Q: The target is a bacterial VOC family protein.

Target sequence: MTSPAPIFNQVNLVVADVDATVAFYRRLGLDIPDGPGEWPPGSGAHHAEANVATATGTDADLDLAFDNEVMAAMWNAGRRGGAGSAAVIGFRLGSRDEVDERHADLVGAGYRSRQEPYDAFWGARYAVVADPDGNDVGLMSPVDPDRRYTPDG

Starting binder: SRMEKIRKVYEIIEKKVEEVEKKREELSEQERMVLDGIKNAMNLMEILLENGDEDYLQYFRAFIEYFLEKAKELGSKILIKLLEEILEEVEKVS

The predicted pose of the binder on its target:
Amino acid sequence: MTSPAPIFNQVNLVVADVDATVAFYRRLGLDIPDGPGEWPPGSGAHHAEANVATATGTDADLDLAFDNEVMAAMWNAGRRGGAGSAAVIGFRLGSRDEVDERHADLVGAGYRSRQEPYDAFWGARYAVVADPDGNDVGLMSPVDPDRRYTPDG
Amino acid sequence: SRMEKIRKVYEIIEKKVEEVEKKREELSEQERMVLDGIKNAMNLMEILLENGDEDYLQYFRAFIEYFLEKAKELGSKILIKLLEEILEEVEKVS
């Protein structure tokens, strides 16, 4: 049996000023709820997520997120030295093991790893590989809330 | 120099993290998740060393303090010890 196809479910923009980015997309008409701002406190890390609609108008498991460079450093080691794309395209895989297997397969084929698979603080197994043109591609397992590091998670 | 002191602190922290990494298979799943978070937070110190932006020292401290709270919630003696030692080293260059 073959694994299910990866599901395109995320675009993450790495931005200089998350508040400025949020203001732009709110003016465009996106629903971007207020968030905690800097998290953890004192960390300089900022993240925002938009509620997005699909072309069909159905509620889809699709995320549009915005991270500043400090937050991006927590999930993409390969951005050091100015490497990495401003947009990261994300795919959900079927399992935690599949993240490691797919990453290993791509690296074995000669593609560059940006972030080795690891257990991300938001509750998923996560890795980043660059495509041949240098666009960063995120590979993520389903989120398990019991694996989150957050104070209320 | 100040950057030499920071680099030496980073190297000490890196060794401490590596010593715990060697024991990864003895850790619970939840402890491994926290350890992975600590390892990725090291990227912040590496950015500091690359560009001299010392704000990254406070950013690193903030993440380490957060992980210390998680380690305490888990009751993880090994991670609590590691995180407290990391904070002691950061204090030397704060």
């Amino acid at each position: 049996m073959t694994s299910p196809a990866p599901i395109f479910n995320q675009v993450n923009l790495v931005v200089a000023d998350v508040d400025a980015t949020v203001a732009f997309y709110r003016r465009l008409g996106l629903d971007i709820p207020d968030g905690p701002g800097e998290w953890p406190p004192g960390s300089g890390a900022h993240h925002a997520e938009a509620n997005v609609a699909t072309a069909t108008g159905t509620d889809a498991d699709l995320d549009l997120a915005f991270d500043n460079e400090v937050m991006a450093a927590m999930w993409n080691a390969g951005r050091r030295g100015g490497a990495g794309s401003a947009a990261v395209i994300g795919f959900r895989l079927g399992s935690r093991d599949e993240v490691d297997e797919r990453h290993a397969d791509l690296v074995g084929a000669g593609y560059r790893s940006r972030q080795e698979p690891y257990d991300a603080f938001w509750g998923a197994r996560y890795a980043v590989v660059a495509d041949p043109d240098g666009n960063d591609v995120g590979l993520m397992s389903p989120v398990d809330p019991d694996r989150r590091y957050t104070p209320d998670g | 120099s100040r950057m030499e002191k920071i680099r030496k602190v980073y190297e000490i922290i890196e060794k401490k993290v590596e010593e715990v990494e060697k024991k990864r298979e003895e850790l619970s799943e939840q402890e491994r998740m926290v350890l992975d978070g600590i390892k990725n937070a090291m990227n912040l110190m590496e950015i500091l060393l690359e560009n001299g932006d010392e704000d990254y020292l406070q950013y690193f401290r903030a993440f380490i303090e957060y992980f210390l709270e998680k380690a305490k919630e888990l009751g993880s003696k090994i991670l609590i010890k590691l995180l407290e030692e990391i904070l002691e080293e950061v204090e030397k260059v704060s």

A: Every structure and outcome here is a computer prediction, with no laboratory measurement behind it.

Q: Would E46K/Y66D hurt how this binder sticks to the target?

A: Yes, it's predicted to hurt badly, leaving no reliable binding pose. In the starting binder, Glu46 on helix 2 forms a salt bridge with target Arg80, while Tyr66 on helix 3 rests against target Trp39, Pro40 and Tyr149. Lysine could repel the arginine, and aspartate may suit those rings poorly, but the two effects can't be separated.

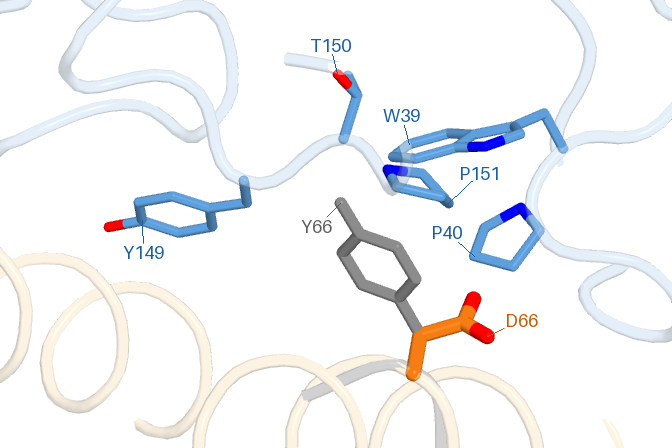
Y66D overlaid on the earlier pose, with the old side chain gray, the new one orange, and target residues including Trp39, Pro40 and Tyr149 blue. The close-ups each come from a single predicted structure, whose polar contacts are dashed; the text goes by what most predictions agree on, which may be fewer bonds.

Q: Is the E46D/F67R variant a stronger binder than the running best?

A: No, it's predicted to be far weaker, with no dependable pose. The binder's Phe67, on helix 3, lies against target Met74 and Tyr149, so arginine probably brings charge into a greasy patch. The shorter Asp46 might also struggle to reach target Arg80.

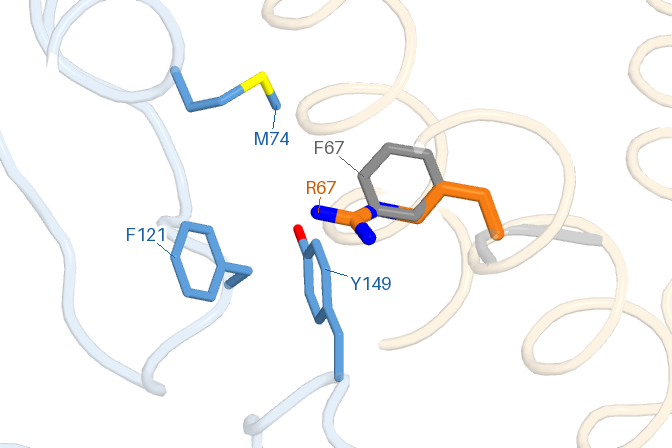
F67R overlaid on the earlier pose, near target Met74, Phe121 and Tyr149.

Q: True or false: G37P would outperform the running best in binding the target.

A: False, it's expected to underperform severely, and its placement becomes uncertain. The binder's Gly37 only grazes target Met74 and Tyr149, but it sits within helix 2. Proline lacks the backbone hydrogen that helices rely on, so it likely distorts this binding helix.

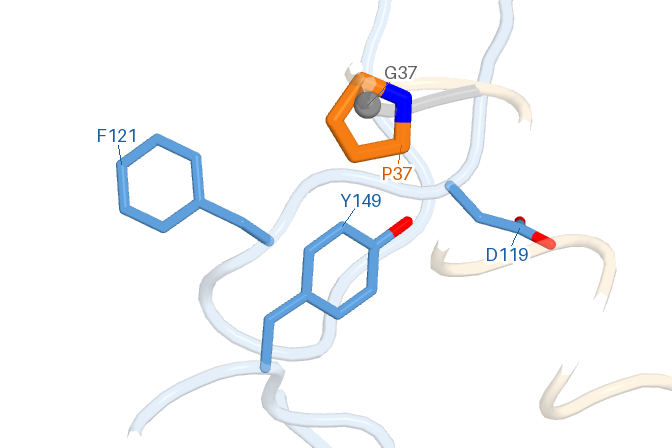
G37P overlaid on the earlier pose, near target Asp119, Phe121 and Tyr149.

Q: In which direction does K70W push binding?

A: Nowhere; predicted binding stays about level. On binder helix 3, Lys70 touches target Tyr149, and tryptophan extends that contact to Phe121 and Arg148. However, binder Met33 and Phe67 lose their hold on Tyr149, so gains and losses may cancel. The starting design remains the running best.

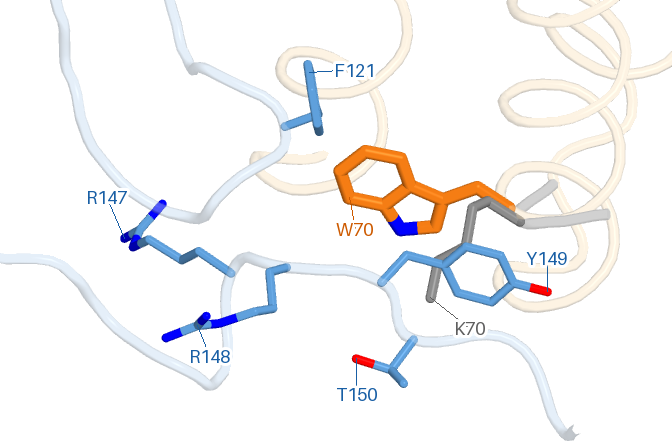
K70W with target Phe121, Arg148 and Tyr149.

Q: Up, down, or flat: binding after N40E?

A: Sharply down in the prediction, with no trustworthy pose. Asn40, on binder helix 2, hydrogen-bonds to the backbone of target Met74 and nestles against Met74 and Tyr118. An amide can donate a hydrogen bond to a backbone oxygen, whereas charged glutamate cannot, which may explain the loss.

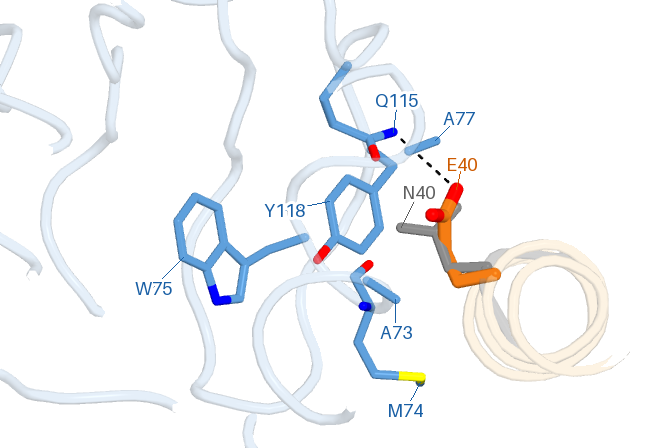
N40E with target Met74, Gln115 and Tyr118.

Q: Would E29D/I47K/E50P/F63Y hurt binding?

A: Yes, it's predicted to hurt greatly, and no clear pose emerges. Along binder helix 2, Glu29 pairs with target Arg147, Ile47 brushes target Ala73 and Arg80, and Glu50 hydrogen-bonds to the target's Gly81 backbone. On helix 3, Phe63 sits among target Pro40, Ser43, Ala45 and Met74. A shortened acid, a lysine near arginine, a helical proline or a buried hydroxyl could each be responsible.

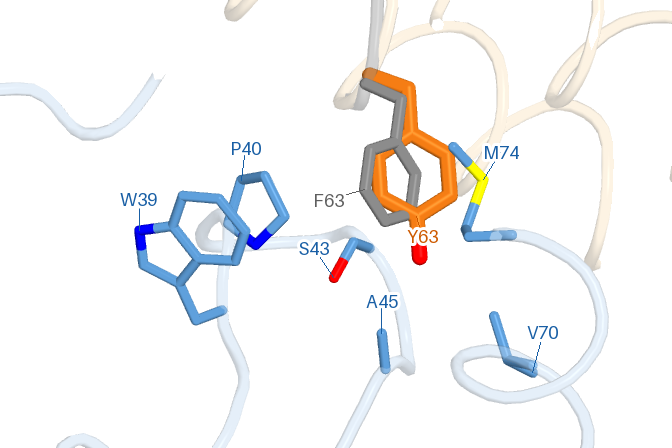
F63Y overlaid on the earlier pose, near target Pro40, Ser43, Ala45 and Met74.

Q: Is the G37D variant a stronger binder than the running best?

A: No, it's modelled as roughly equivalent and isn't kept. Where glycine makes only glancing contact, the binder's Asp37 hydrogen-bonds to target Tyr149. Binder Met33 loses its backbone hydrogen bond to that same tyrosine, suggesting an even trade.

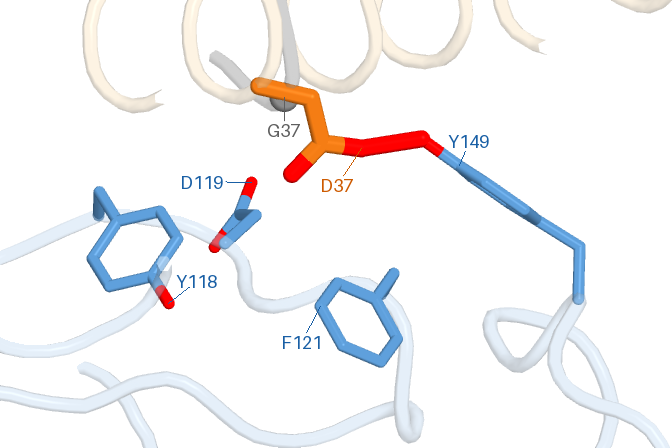
G37D with target Asp119, Phe121 and Tyr149.

Q: True or false: D36K/N40R/E50Q/F63Y would outperform the running best.

A: False, it's predicted to fall far short, without a settled pose. Asp36, on binder helix 2, touches target Tyr118 and hydrogen-bonds to the Asp119 backbone, despite their like charges. Lysine probably forfeits that bond, and Arg40 may crowd target Met74. The binder also loses Glu50's charge near target Arg80 and again gains a hydroxyl at 63, so no single cause stands out.

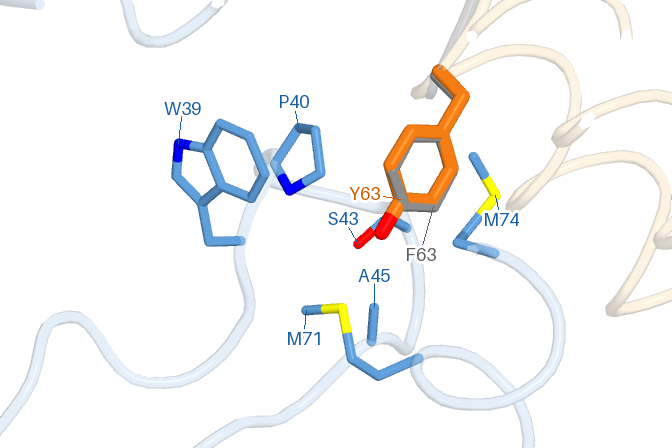
F63Y overlaid on the earlier pose, near target Pro40, Met71 and Met74.

Q: In which direction does N40Q push binding?

A: Upward, by prediction, making this the new running best. The binder's Gln40 keeps asparagine's hydrogen bond to the target's Met74 backbone and its contacts with Met74 and Tyr118, then adds a hydrogen bond to target Gln115. One extra carbon apparently gives the amide useful reach. Glutamate is about as long yet fares far worse, which points to the neutral amide as the valuable feature.

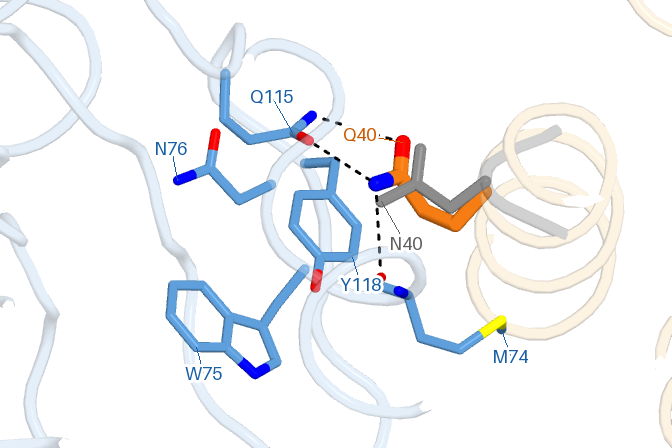
N40Q with target Met74, Gln115 and Tyr118.

Q: Up, down, or flat: binding after A41G/E46D/F63I/F67A?

A: Down, by a large computed margin. On binder helix 2, Gly41 loses alanine's contact with target Met74, and Asp46 no longer holds target Arg80. On helix 3, Ile63 keeps target Pro40 and Met74 but loses Ser43 and Ala45, while Ala67 merely skims target Tyr149. Shrinking these side chains together probably hollows out the nonpolar surface around Met74.

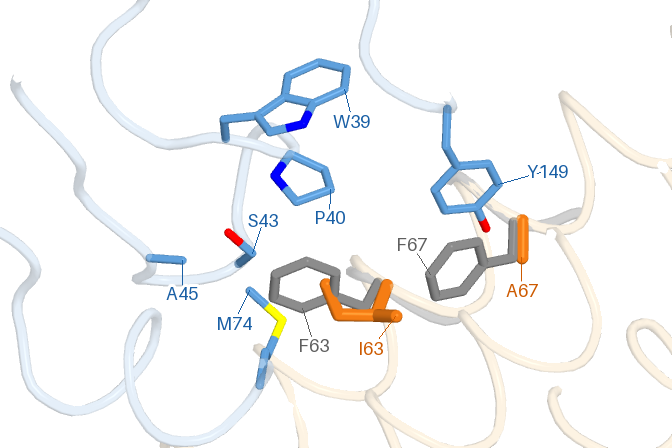
F63I/F67A with target Pro40, Met74 and Tyr149.

Q: Would M33E/E46A hurt how the binder sticks?

A: No, it's actually predicted to help, and both changes carry forward. Met33, on binder helix 2, lies against target Asp119, Arg147 and Tyr149; glutamate gives up Tyr149 but forms a salt bridge with Arg147. Ala46 loses the salt bridge to target Arg80 yet still touches it, now joined by binder Asn43 and Ile47. The new charge pair may drive the gain, though neither change appears alone. The old one seems dispensable.

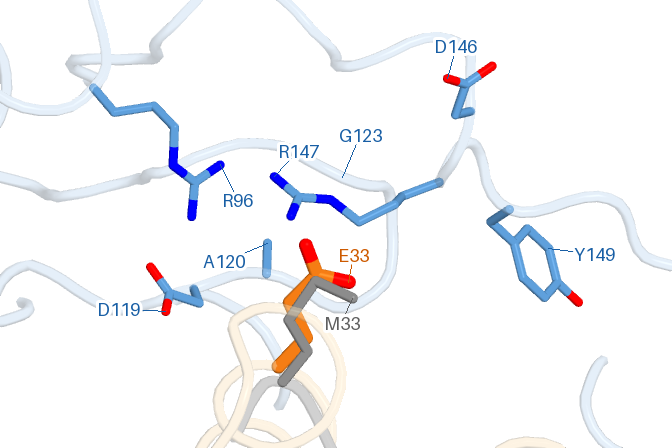
M33E with target Asp119, Arg147 and Tyr149.

Q: Is the G37S/N51T/Y66V/K70W variant a stronger binder than the running best?

A: Yes, it's predicted to be stronger, and all four changes are kept. The binder's Lys70 has no stable target contact at this stage, whereas Trp70 lies against target Phe121 and Tyr149. Val66 preserves tyrosine's contacts with target Trp39, Pro40 and Tyr149. Ser37 lightly brushes target Met74, Asp119 and Phe121, and position 51 on helix 2 makes no lasting contact either way. Since K70W alone makes little difference in the starting design, any benefit from its ring presumably depends on the other changes.

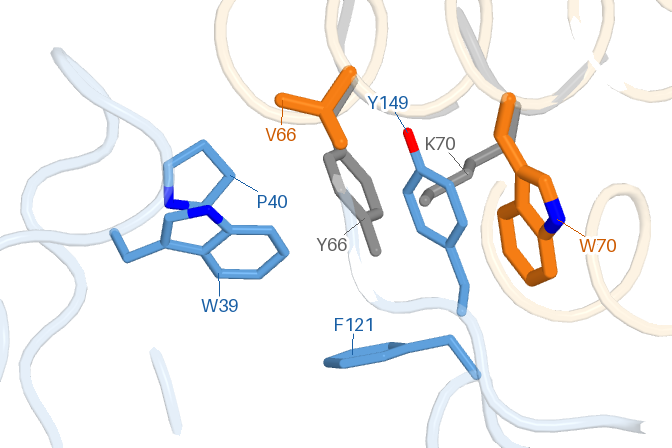
Y66V/K70W with target Trp39, Pro40, Phe121 and Tyr149.

Q: True or false: Q30R would outperform the running best.

A: False, the two are expected to tie, so it isn't adopted. Gln30, on binder helix 2, just grazes target Asp146, while arginine reaches target Arg147 and Tyr149, with a backbone hydrogen bond to the latter. Losses elsewhere may offset this: binder Asn43 and Ile47 leave target Arg80, and binder Val66 leaves Tyr149.

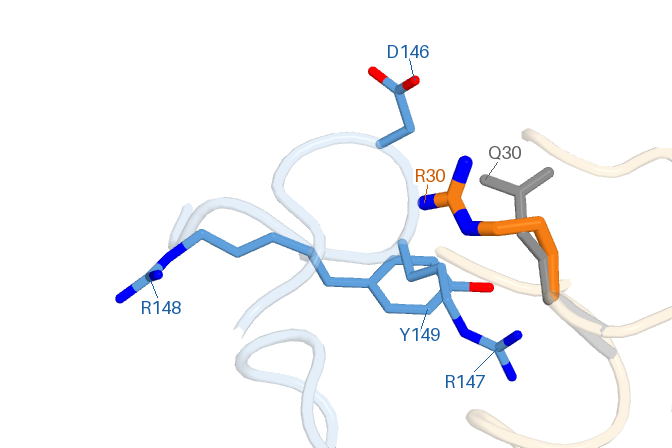
Q30R with target Asp146, Arg147 and Tyr149.

Q: In which direction does L44F push binding?

A: Downward, according to the prediction. Leu44, on binder helix 2, fits against target Val70 and Met74, and phenylalanine adds Ala73. But binder Ala41 loses target Met74, and binder Asn43 stops nestling against target Ala73 and Arg80. The larger ring seems to wedge its neighbours away.

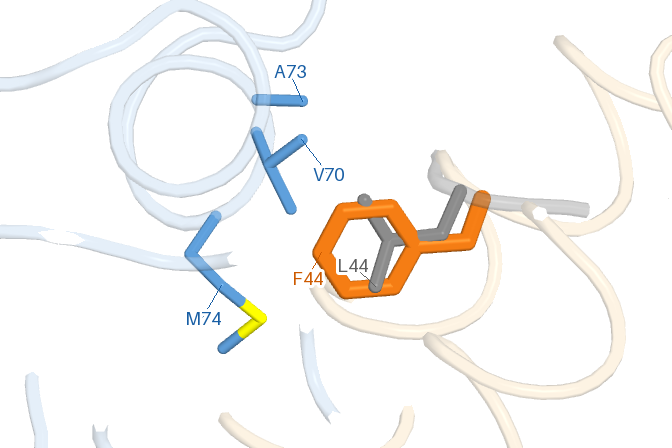
L44F with target Val70, Ala73 and Met74.

Q: Up, down, or flat: binding after E29Y/D36K/A41M/A46Q?

A: Far down as modelled, with no credible pose. Tyrosine cannot keep binder Glu29's salt bridge to target Arg147, and lysine again threatens Asp36's bond to the target's Asp119 backbone. Methionine may overfill binder Ala41's space against target Met74, while glutamine adds bulk beside target Arg80. Their individual shares are unknown.

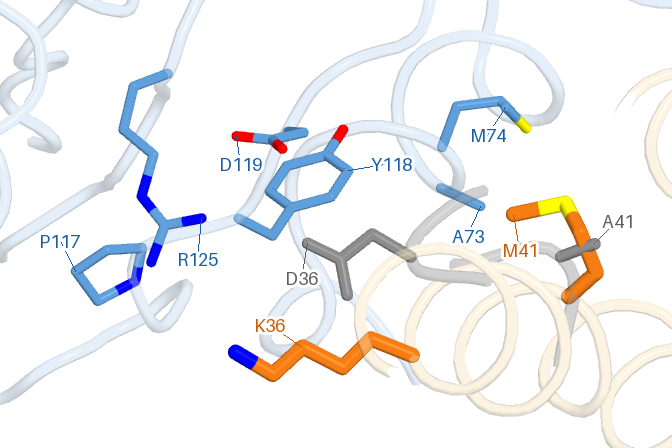
D36K/A41M with target Met74, Tyr118 and Asp119.

Q: Would R32K/M45L hurt binding?

A: No, the prediction shows no real effect, and the running best stands. Both are conservative changes on binder helix 2. Lys32, like arginine, hardly reaches target Asp119, and neither residue at 45 holds a contact with the target.

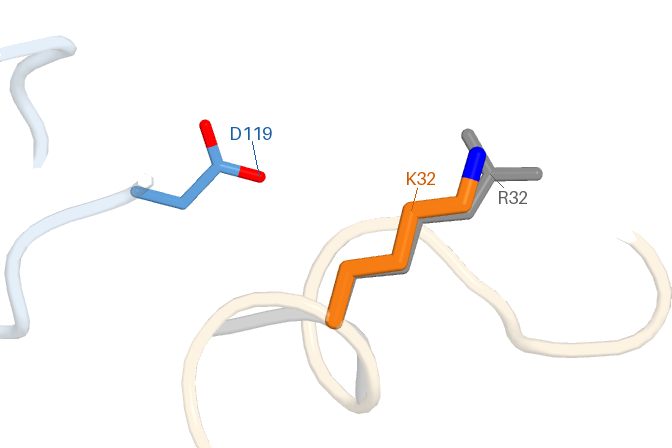
R32K with target Asp119.

Q: Is the E33S/N43Q/L44W/A62T variant a stronger binder than the running best?

A: No, it's predicted to be much weaker, and its pose is unreliable. Serine removes binder Glu33's charge pairing with target Arg147. On helix 2, lengthening Asn43 may upset its hydrogen bond to the target's Ala73 backbone, and Trp44 probably crowds the interface as phenylalanine seems to. On helix 3, threonine adds a branch where Ala62 meets target Gly42 and Ser43. Any of these could contribute.

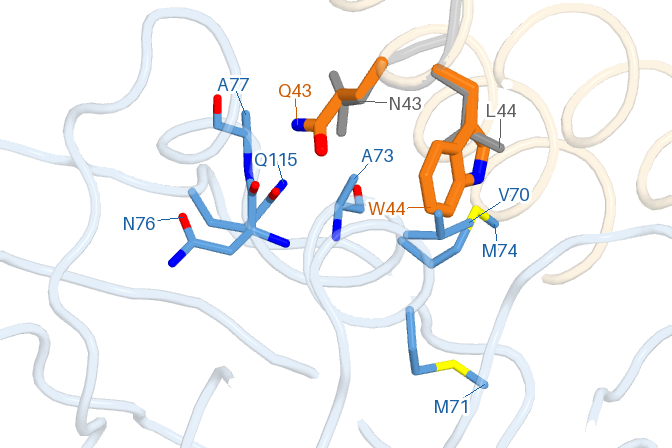
N43Q/L44W overlaid on the earlier pose, near target Val70, Ala73, Met74 and Ala77.

Q: Which design comes out best overall?

A: The one carrying M33E/G37S/N40Q/E46A/N51T/Y66V/K70W. It's predicted to bind far better than the start, with a confidently modelled interface.

Final binder: SRMEKIRKVYEIIEKKVEEVEKKREELSEQEREVLDSIKQAMNLMAILLETGDEDYLQYFRAFIEVFLEWAKELGSKILIKLLEEILEEVEKVS

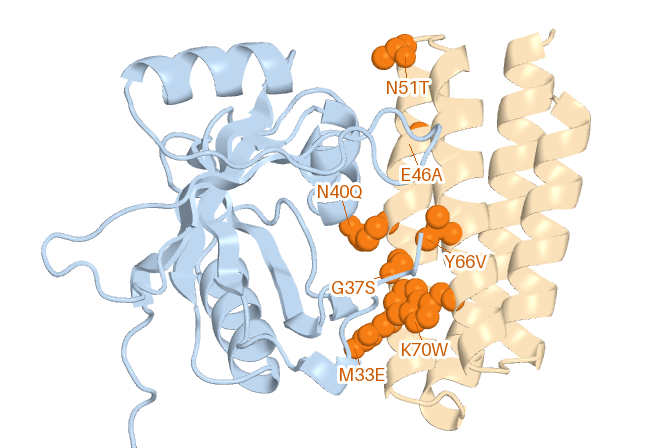
The whole final complex, with the target pale blue, the binder pale orange, and side chains that differ from the start as orange spheres.

Q: What does this target want from a binder?

A: The predictions favor a snug nonpolar surface around target Met74, built from binder Ala41, Leu44, Phe63 and Phe67. Beside it, they favor a neutral amide long enough to reach both the target's Met74 backbone and Gln115. Binder Gln40 supplies that, and is the only gain traced to a single change.

The favored design also has acidic Glu29 and Glu33 facing target Arg147, with Asp36, Asn43 and Glu50 hydrogen-bonding to the target's backbone. Its nonpolar Val66 covers target Trp39 and Pro40, and its aromatic Trp70 covers target Phe121 and Tyr149. Alanine suffices at binder position 46. These preferences rest on contacts and combined changes, so they are less certain.

On the binder, the predictions argue against proline at 37, glutamate at 40 and a bulky ring at 44. More tentatively, they disfavor lysine at 36, charge at 66 or 67, and replacing Phe63. A new contact seems to offer little when it displaces existing ones.